Side-chain recognition between a minibinder and a bacterial metallopeptidase family protein

The target, a bacterial metallopeptidase family protein or possibly one domain of it: MRVTDEEFELLVEEALDSIPEGFHKYLQEVAVDVEDMPDAAVCRDLKIRDPRTLLGLYHGTPLTKRHVEAPFRYPERIVLYKANIENMCRSRARMVEQIRKTVLHEVGHHFGLGERQLRELGY

The starting binder, a helical design of 64 residues: GITLEDVKEYASDFNEMVKEGEKVSDIDLFYLQLRAMVESQPEPDPKEIAILKELEGKLNKLKQ

Computed backbone of the complex, before any changes:
């Protein structure tokens, strides 16, 4: 199901609003950005053969020591890949739920959870 | 870093999620994130560890 960029941003807002209040303390310093598809550099770096399989990506410093920061701090952000999410959803409601799962999946990675742990939890 | 007061506040949030009937998977994820924050400290405060143990017990009960 395809939606406009403006419509997708509204679905992102709806998904974020549906996340329990307790998580928002973690999310308040994280930007959520939207891109259509992962670029070739991202796919190469992550060794992804099919770019359509990547729904989101966390950019930022993992749970690390205060002193470890690079000379400048990278902003904490999650990128959602719009086309890939659209391709797997048949309705706005499913798209909202998928965005929600993708955000929480990437938040889990920030806290050091692995792919297996996140899949077992349903994220 | 995370303080004991922060951990107590997150524990309150955990308890509210349970009270409001949030999905068990969301509650589990929330607990694991808090646990990671506490355990990333060189010497976690024993009071923070005790709070984690209490929350883990509540979580296990929800999974039964």
């Amino acid at each position: 199901m395809r939606v406009t960029d403006e419509e997708f941003e509204l679905l992102v807002e709806e998904a974020l609003d549906s996340i329990p209040e307790g998580f928002h303390k973690y999310l308040q310093e994280v930007a959520v950005d939207v891109e259509d598809m992962p670029d070739a550099a991202v796919c190469r770096d992550l060794k992804i053969r099919d770019p359509r399989t990547l729904l989101g990506l966390y950019h930022g410093t993992p749970l690390t020591k205060r002193h470890v920061e690079a000379p400048f701090r990278y902003p904490e952000r999650i990128v959602l890949y719009k086309a890939n999410i659209e391709n797997m959803c048949r309705s706005r409601a499913r798209m909202v739920e998928q965005i929600r799962k993708t955000v929480l999946h990437e938040v889990g990675h920030h806290f050091g959870l692995g792919e297996r742990q996140l899949r077992e939890l349903g994220y | 870093g995370i303080t004991l007061e922060d951990v107590k506040e997150y524990a309150s949030d955990f308890n509210e999620m349970v009270k409001e009937g949030e999905k068990v998977s969301d509650i589990d994820l929330f607990y694991l994130q808090l646990r990671a924050m506490v355990e990333s400290q060189p010497e976690p405060d024993p009071k923070e560890i005790a709070i984690l143990k209490e929350l883990e017990g509540k979580l296990n009960k929800l999974k039964q």

The site centres on a nonpolar patch formed by target Phe23, Tyr26, Leu104, Phe111, Leu113, Leu121 and Tyr123, bordered by Pro20, Gly22 and the positively charged Lys25 and Arg100. The binder lays its second helix across the patch, while its first helix and the connecting loop meet the border. All structures and binding outcomes described here come from computation rather than measurement. Each step mutates the best design so far, which at first is the starting binder.

1. Met17→Tyr alters a residue in the binder's first helix that rests against target Pro20 and Phe23. The predicted effect is strongly negative, and Met17 stays. The variant cannot be placed reliably on the target, so its contacts are unknown. A rigid aromatic ring probably fits poorly where a flexible methionine can follow the surface.

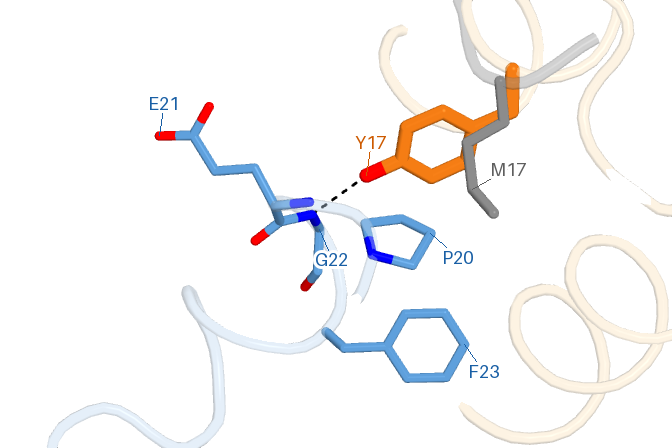
Met17→Tyr, with the old side chain in gray, the new one in orange, and target Pro20, Glu21, Gly22 and Phe23 in blue. In every panel, a dashed line is a polar contact in that particular model; some don't hold up in repeat predictions, and the text doesn't count them.

2. Lys23→Asp and Ala36→Ser come together. Binder Lys23, in the loop, forms a salt bridge with target Glu97 but also lies near the like charge of Arg100; Ala36, in the second helix, grazes target Phe111. Predicted stability is essentially unchanged, and neither mutation is kept. The binder sits differently, with Ser36 against target Thr53 and Asp23 lacking a lasting partner. Losing an attraction and a repulsion together may even out, though the shifted pose complicates that reading.

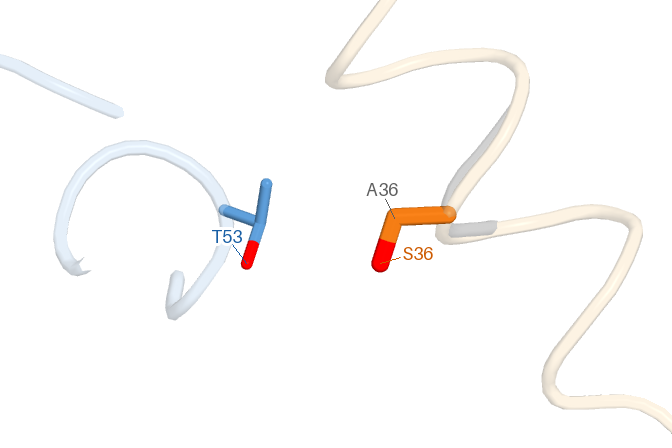
Ala36→Ser beside target Thr53, with the old binder superimposed on the new pose.

3. Leu29→Ile and Leu32→Ile both fall in the second helix, where Leu29 nestles among target Phe23, Leu104, Leu121 and Tyr123, and Leu32 meets target Leu113. The pair underperforms badly in silico and is dropped. No dependable binding arrangement emerges. Isoleucine is as nonpolar as leucine but branches nearer the backbone, which suggests that shape matters at one or both positions.

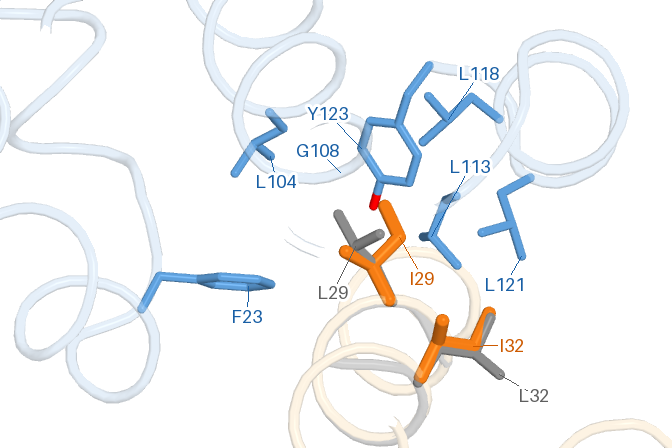
Leu29→Ile and Leu32→Ile, overlaid on the earlier pose, with target residues including Phe23, Leu104, Leu113 and Leu121.

4. Leu29→Phe changes only the leucine that touches target Phe23, Leu104, Leu121 and Tyr123. It is predicted to destabilize the complex severely, so the leucine remains. The model leaves the binder's position unresolved. The pocket seems to need more than a hydrophobic occupant, and a broad, flat ring may be too large for it.

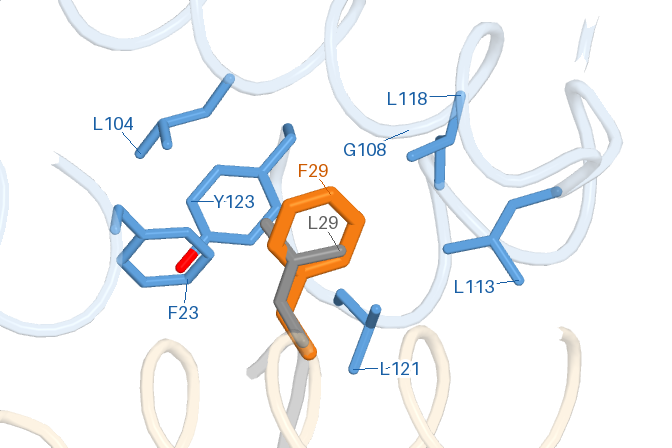
Leu29→Phe among target residues including Phe23, Leu104, Leu118, Leu121 and Tyr123.

5. Asp26→Asn removes a charge early in the second helix, where the aspartate makes a salt bridge with target Arg100 and hydrogen bonds with target Tyr123. The predicted effect is negative, and Asp26 is retained. The variant yields no trustworthy contacts. Since asparagine is similar in size and can still form hydrogen bonds, the missing charge is a likely cause.

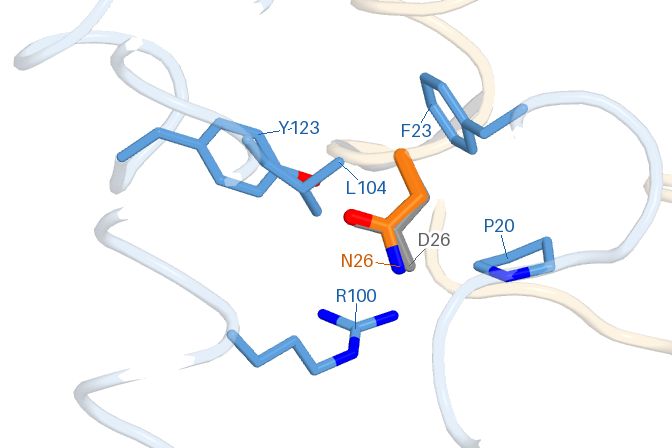
Asp26→Asn, overlaid on the earlier pose, near target Pro20, Phe23, Arg100, Leu104 and Tyr123.

6. Phe30→Leu replaces a second-helix ring that lies against target Gly22, Phe23 and Tyr26. This variant underperforms the best design so far in silico and is set aside. Its placement is uncertain. Glycine, having no side chain, leaves an open spot beside the two target aromatics, and leucine plausibly covers it less well than a ring does.

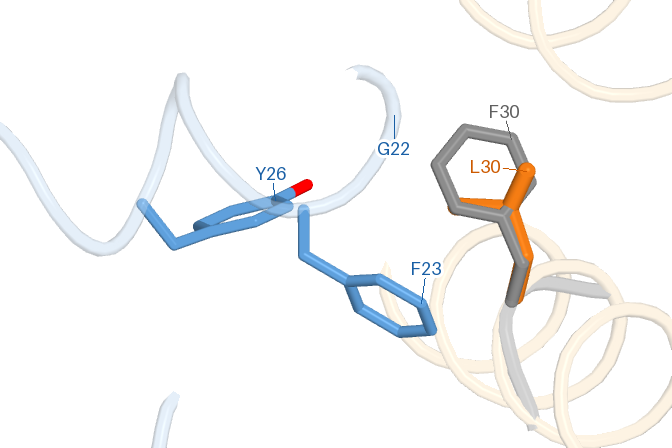
Phe30→Leu opposite target Gly22, Phe23 and Tyr26.

7. Leu29→Phe and Phe30→Asn change neighbours that both touch target Phe23, the first also reaching Leu104, Leu121 and Tyr123, the second Gly22 and Tyr26. A large destabilization is predicted, and both are discarded. No convincing complex forms in the model. Leu29→Phe alone is already very damaging in step 4, so the asparagine's share cannot be judged.

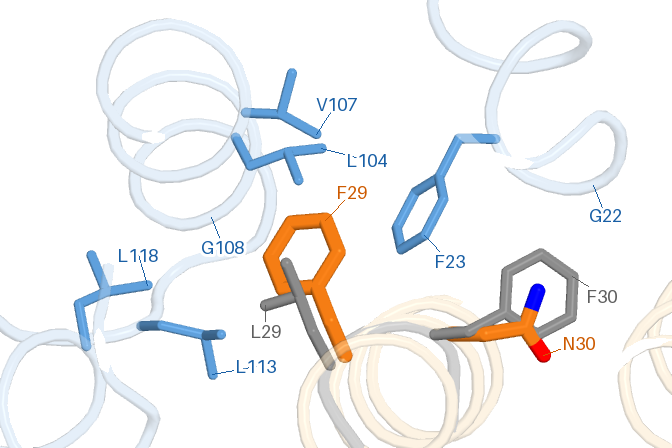
Leu29→Phe and Phe30→Asn, overlaid on the earlier pose, with target residues including Gly22, Phe23, Leu104 and Val107.

8. Glu22→Asp shortens a loop residue that touches target Pro20, while Leu32→Pro replaces the second-helix contact with target Leu113. Together they have a strongly negative predicted effect, and the pair is rejected. The binder finds no well-defined position. Proline is the natural suspect, since it lacks the backbone NH that a helix uses for hydrogen bonding, but this step alone cannot separate the two.

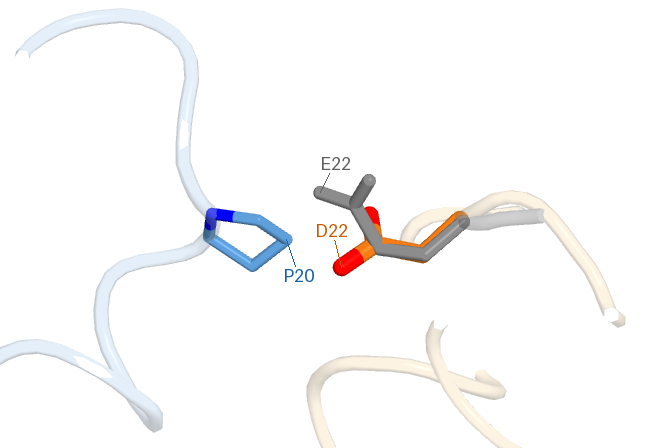
Glu22→Asp beside target Pro20, with the variant overlaid on the earlier pose.

9. Phe30→Thr puts a small, polar side chain in place of the ring that covers target Gly22, Phe23 and Tyr26. In silico it underperforms by a wide margin, leaving the starting binder in place. No reliable contacts can be read. The loss exceeds that with leucine, consistent with a position that needs a broad nonpolar surface, of which threonine offers even less.

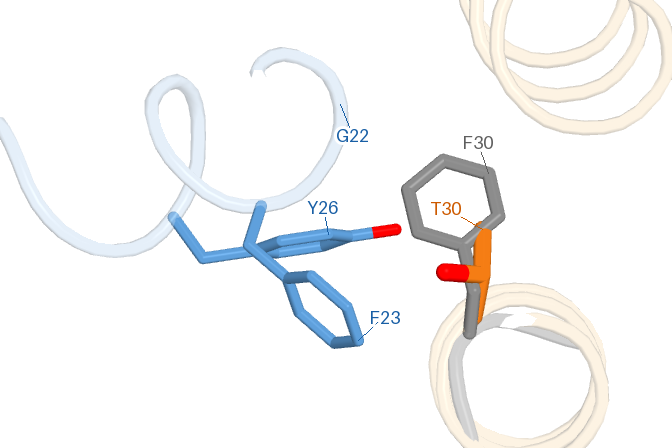
Phe30→Thr, overlaid on the earlier pose, facing target Gly22, Phe23 and Tyr26.

10. Ala36→Trp greatly enlarges a second-helix residue that only brushes target Phe111. The mutation is predicted to destabilize the complex and is not adopted. Where the variant would sit is unclear. Serine is tolerated here as part of step 2, so the position may have room for a small side chain but not for an indole ring.

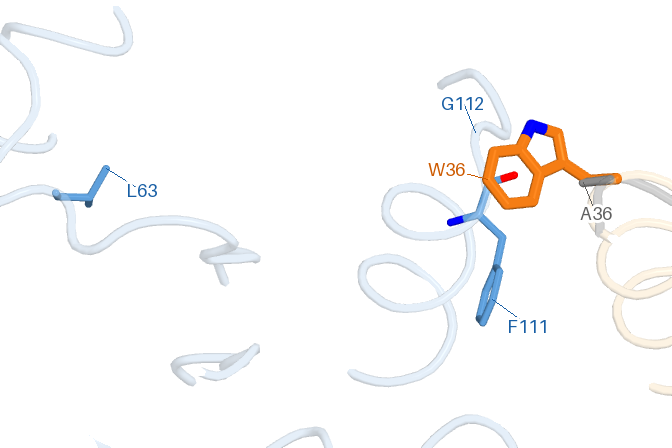
Ala36→Trp near target Leu63, Phe111 and Gly112.

11. Asp13→Arg reverses the charge of a first-helix residue that lies on target Gly22 and forms a salt bridge with target Lys25. The predicted effect is negative, so Asp13 stays. Although the model offers no firm geometry, a long, positive side chain would probably turn the attraction to Lys25 into repulsion.

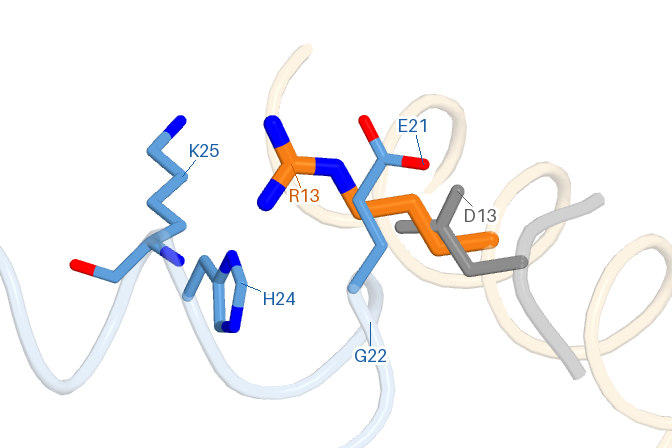
Asp13→Arg alongside target Glu21, Gly22, His24 and Lys25.

12. Glu22→Asp now comes alone, at the loop position touching target Pro20. It outperforms the starting binder in silico and becomes the best design so far. Asp22 still touches Pro20, so the contacts do not explain the gain; the shorter side chain may suit the loop's conformation. The result points to Leu32→Pro as the source of the loss in step 8.

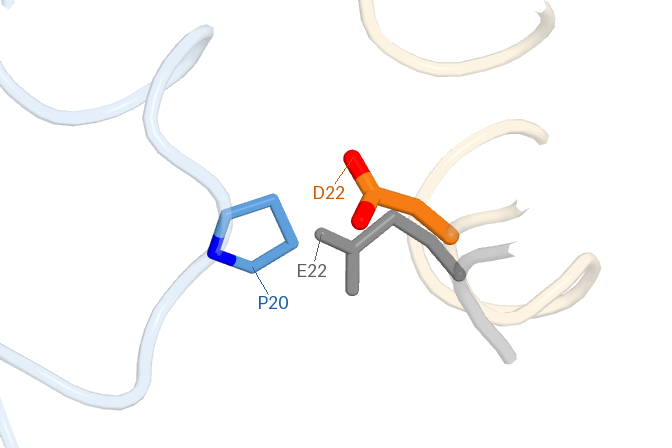
Glu22→Asp next to target Pro20.

13. Gln33→Met exchanges a polar amide in the second helix, lying against target Phe23 and Phe111, for a thioether of similar length. This is predicted to stabilize the complex and is carried forward with Asp22. Met33 keeps both aromatic partners and adds target Val107, while binder Glu9 stops packing against target Lys25. Methionine likely suits these nonpolar surroundings because it can be buried without giving up hydrogen bonds to water.

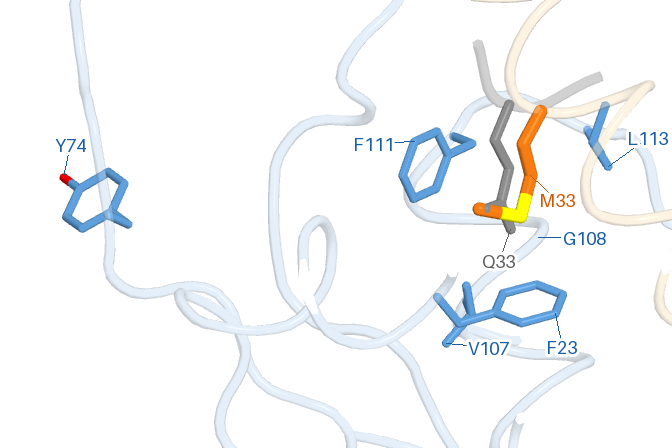
Gln33→Met with target residues including Phe23, Val107, Phe111 and Leu113.

14. Met37→Gln and Ser40→Arg lie toward the end of the second helix. In the best design so far, Met37 touches target Phe111 and Ser40 touches target Thr64. The predicted effect is positive, and both mutations are kept. Gln37 preserves the contact with Phe111, and Arg40 forms a hydrogen bond to that residue's backbone. Arginine's long reach may supply the gain, but neither mutation is tested alone.

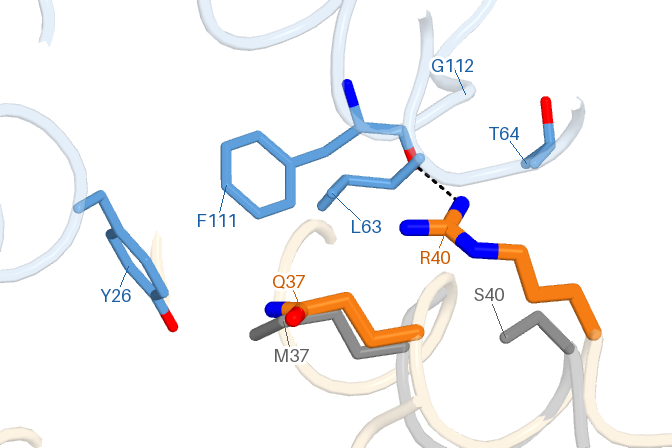
Met37→Gln and Ser40→Arg near target Tyr26, Leu63, Thr64, Phe111 and Gly112.

15. Val18→Ile changes a first-helix residue with no persistent target contact, and Met33→Gln restores the amide where methionine now meets target Phe23, Tyr26, Val107 and Phe111. The variant underperforms in silico and is dropped. Ile18 also stays clear of the target, while Gln33 touches only Phe111 and Leu113. Read alongside step 13, this suggests that lost nonpolar packing at position 33 is responsible, although an effect of Ile18 within the binder is not excluded.

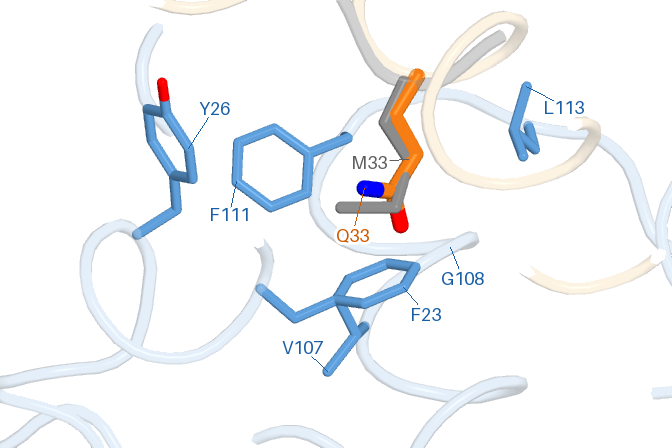
Met33→Gln with target residues including Phe23, Tyr26, Val107, Phe111 and Leu113.

16. Glu48→Gln neutralizes a residue in the binder's third helix that has no regular partner on the target. The predicted effect is about neutral, and Glu48 remains. Gln48 gains no partner either, so this charge presumably lies too far from the interface to matter much.

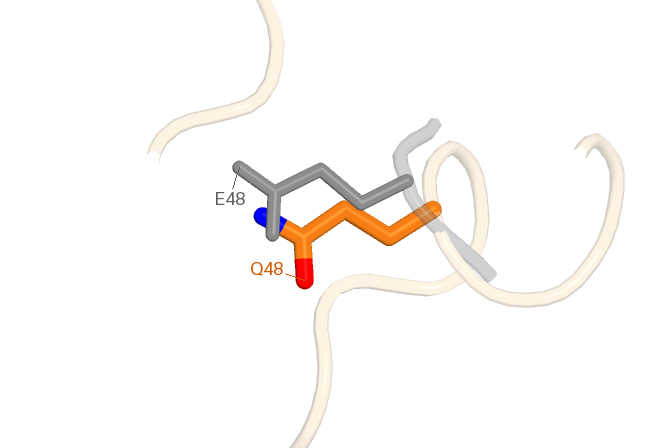
Glu48→Gln, with no target residue close enough to be drawn.

17. Met17→Ile and Met33→Ser replace two methionines, the first touching target Pro20 and Phe23, the second target Phe23, Tyr26, Val107 and Phe111. They are predicted to destabilize the complex greatly, and neither is kept. Ile17 meets Pro20 and Gly22, Ser33 retains only Phe111, and binder Gln37 shifts from target Phe111 to Leu63. Both shorter side chains lose Phe23, which probably contributes, though the loss cannot be divided between them.

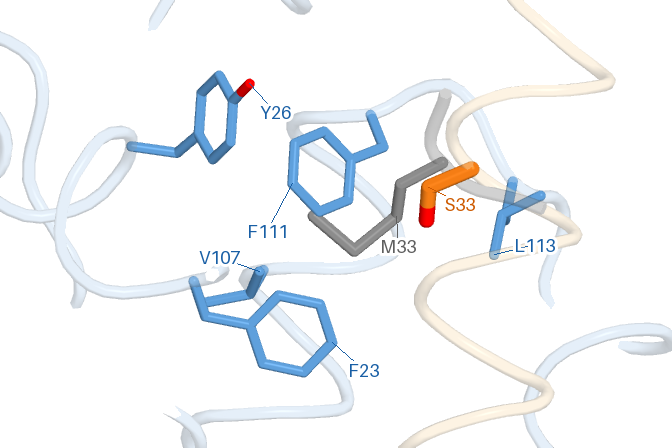
Met33→Ser opposite target Phe23, Tyr26, Val107, Phe111 and Leu113.

The best design overall comes from step 14 and carries Glu22→Asp, Gln33→Met, Met37→Gln and Ser40→Arg. It far outperforms the starting binder in silico, and its interface is modelled with confidence.

Its sequence: GITLEDVKEYASDFNEMVKEGDKVSDIDLFYLMLRAQVERQPEPDPKEIAILKELEGKLNKLKQ

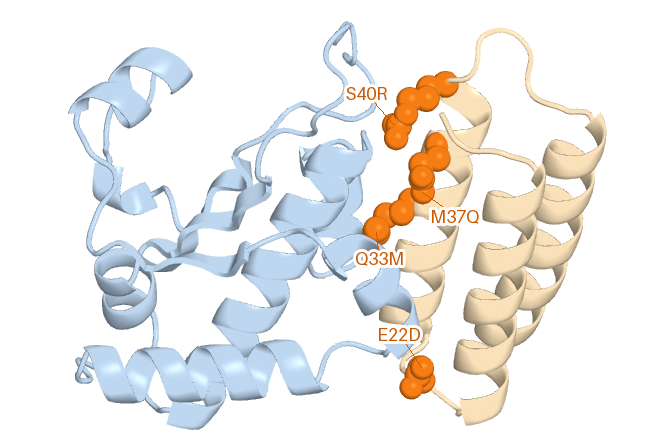
The whole final complex, with the target in pale blue, the binder in pale orange, and side chains that differ from the start as orange spheres.

The predictions favor a binder that surrounds target Phe23 with closely fitted nonpolar side chains. On the binder, that means leucine at 29 for the pocket shared with target Leu104, Leu121 and Tyr123, phenylalanine at 30 over target Gly22 and Tyr26, and flexible methionines at 17 and 33, the latter reaching target Val107 and Phe111. Binder Leu32 extends this surface toward target Leu113 and Leu121.

Around that core, the predictions favor aspartates at binder positions 13 and 26, facing target Lys25 and Arg100, and aspartate over glutamate at loop position 22. Binder Gln37 and Arg40 are favored as a pair beside target Phe111. The charges at binder positions 23 and 48 appear to matter less.

The changes to avoid, on this computed evidence, are aromatic bulk at 17, 29 or 36, smaller side chains at 30, polar ones at 30 or 33, loss of the negative charge at 13 or 26, and proline within the second helix. Even exchanging the leucines at 29 and 32 together for isoleucines is strongly disfavored, which suggests that this site selects for side-chain shape as well as hydrophobicity.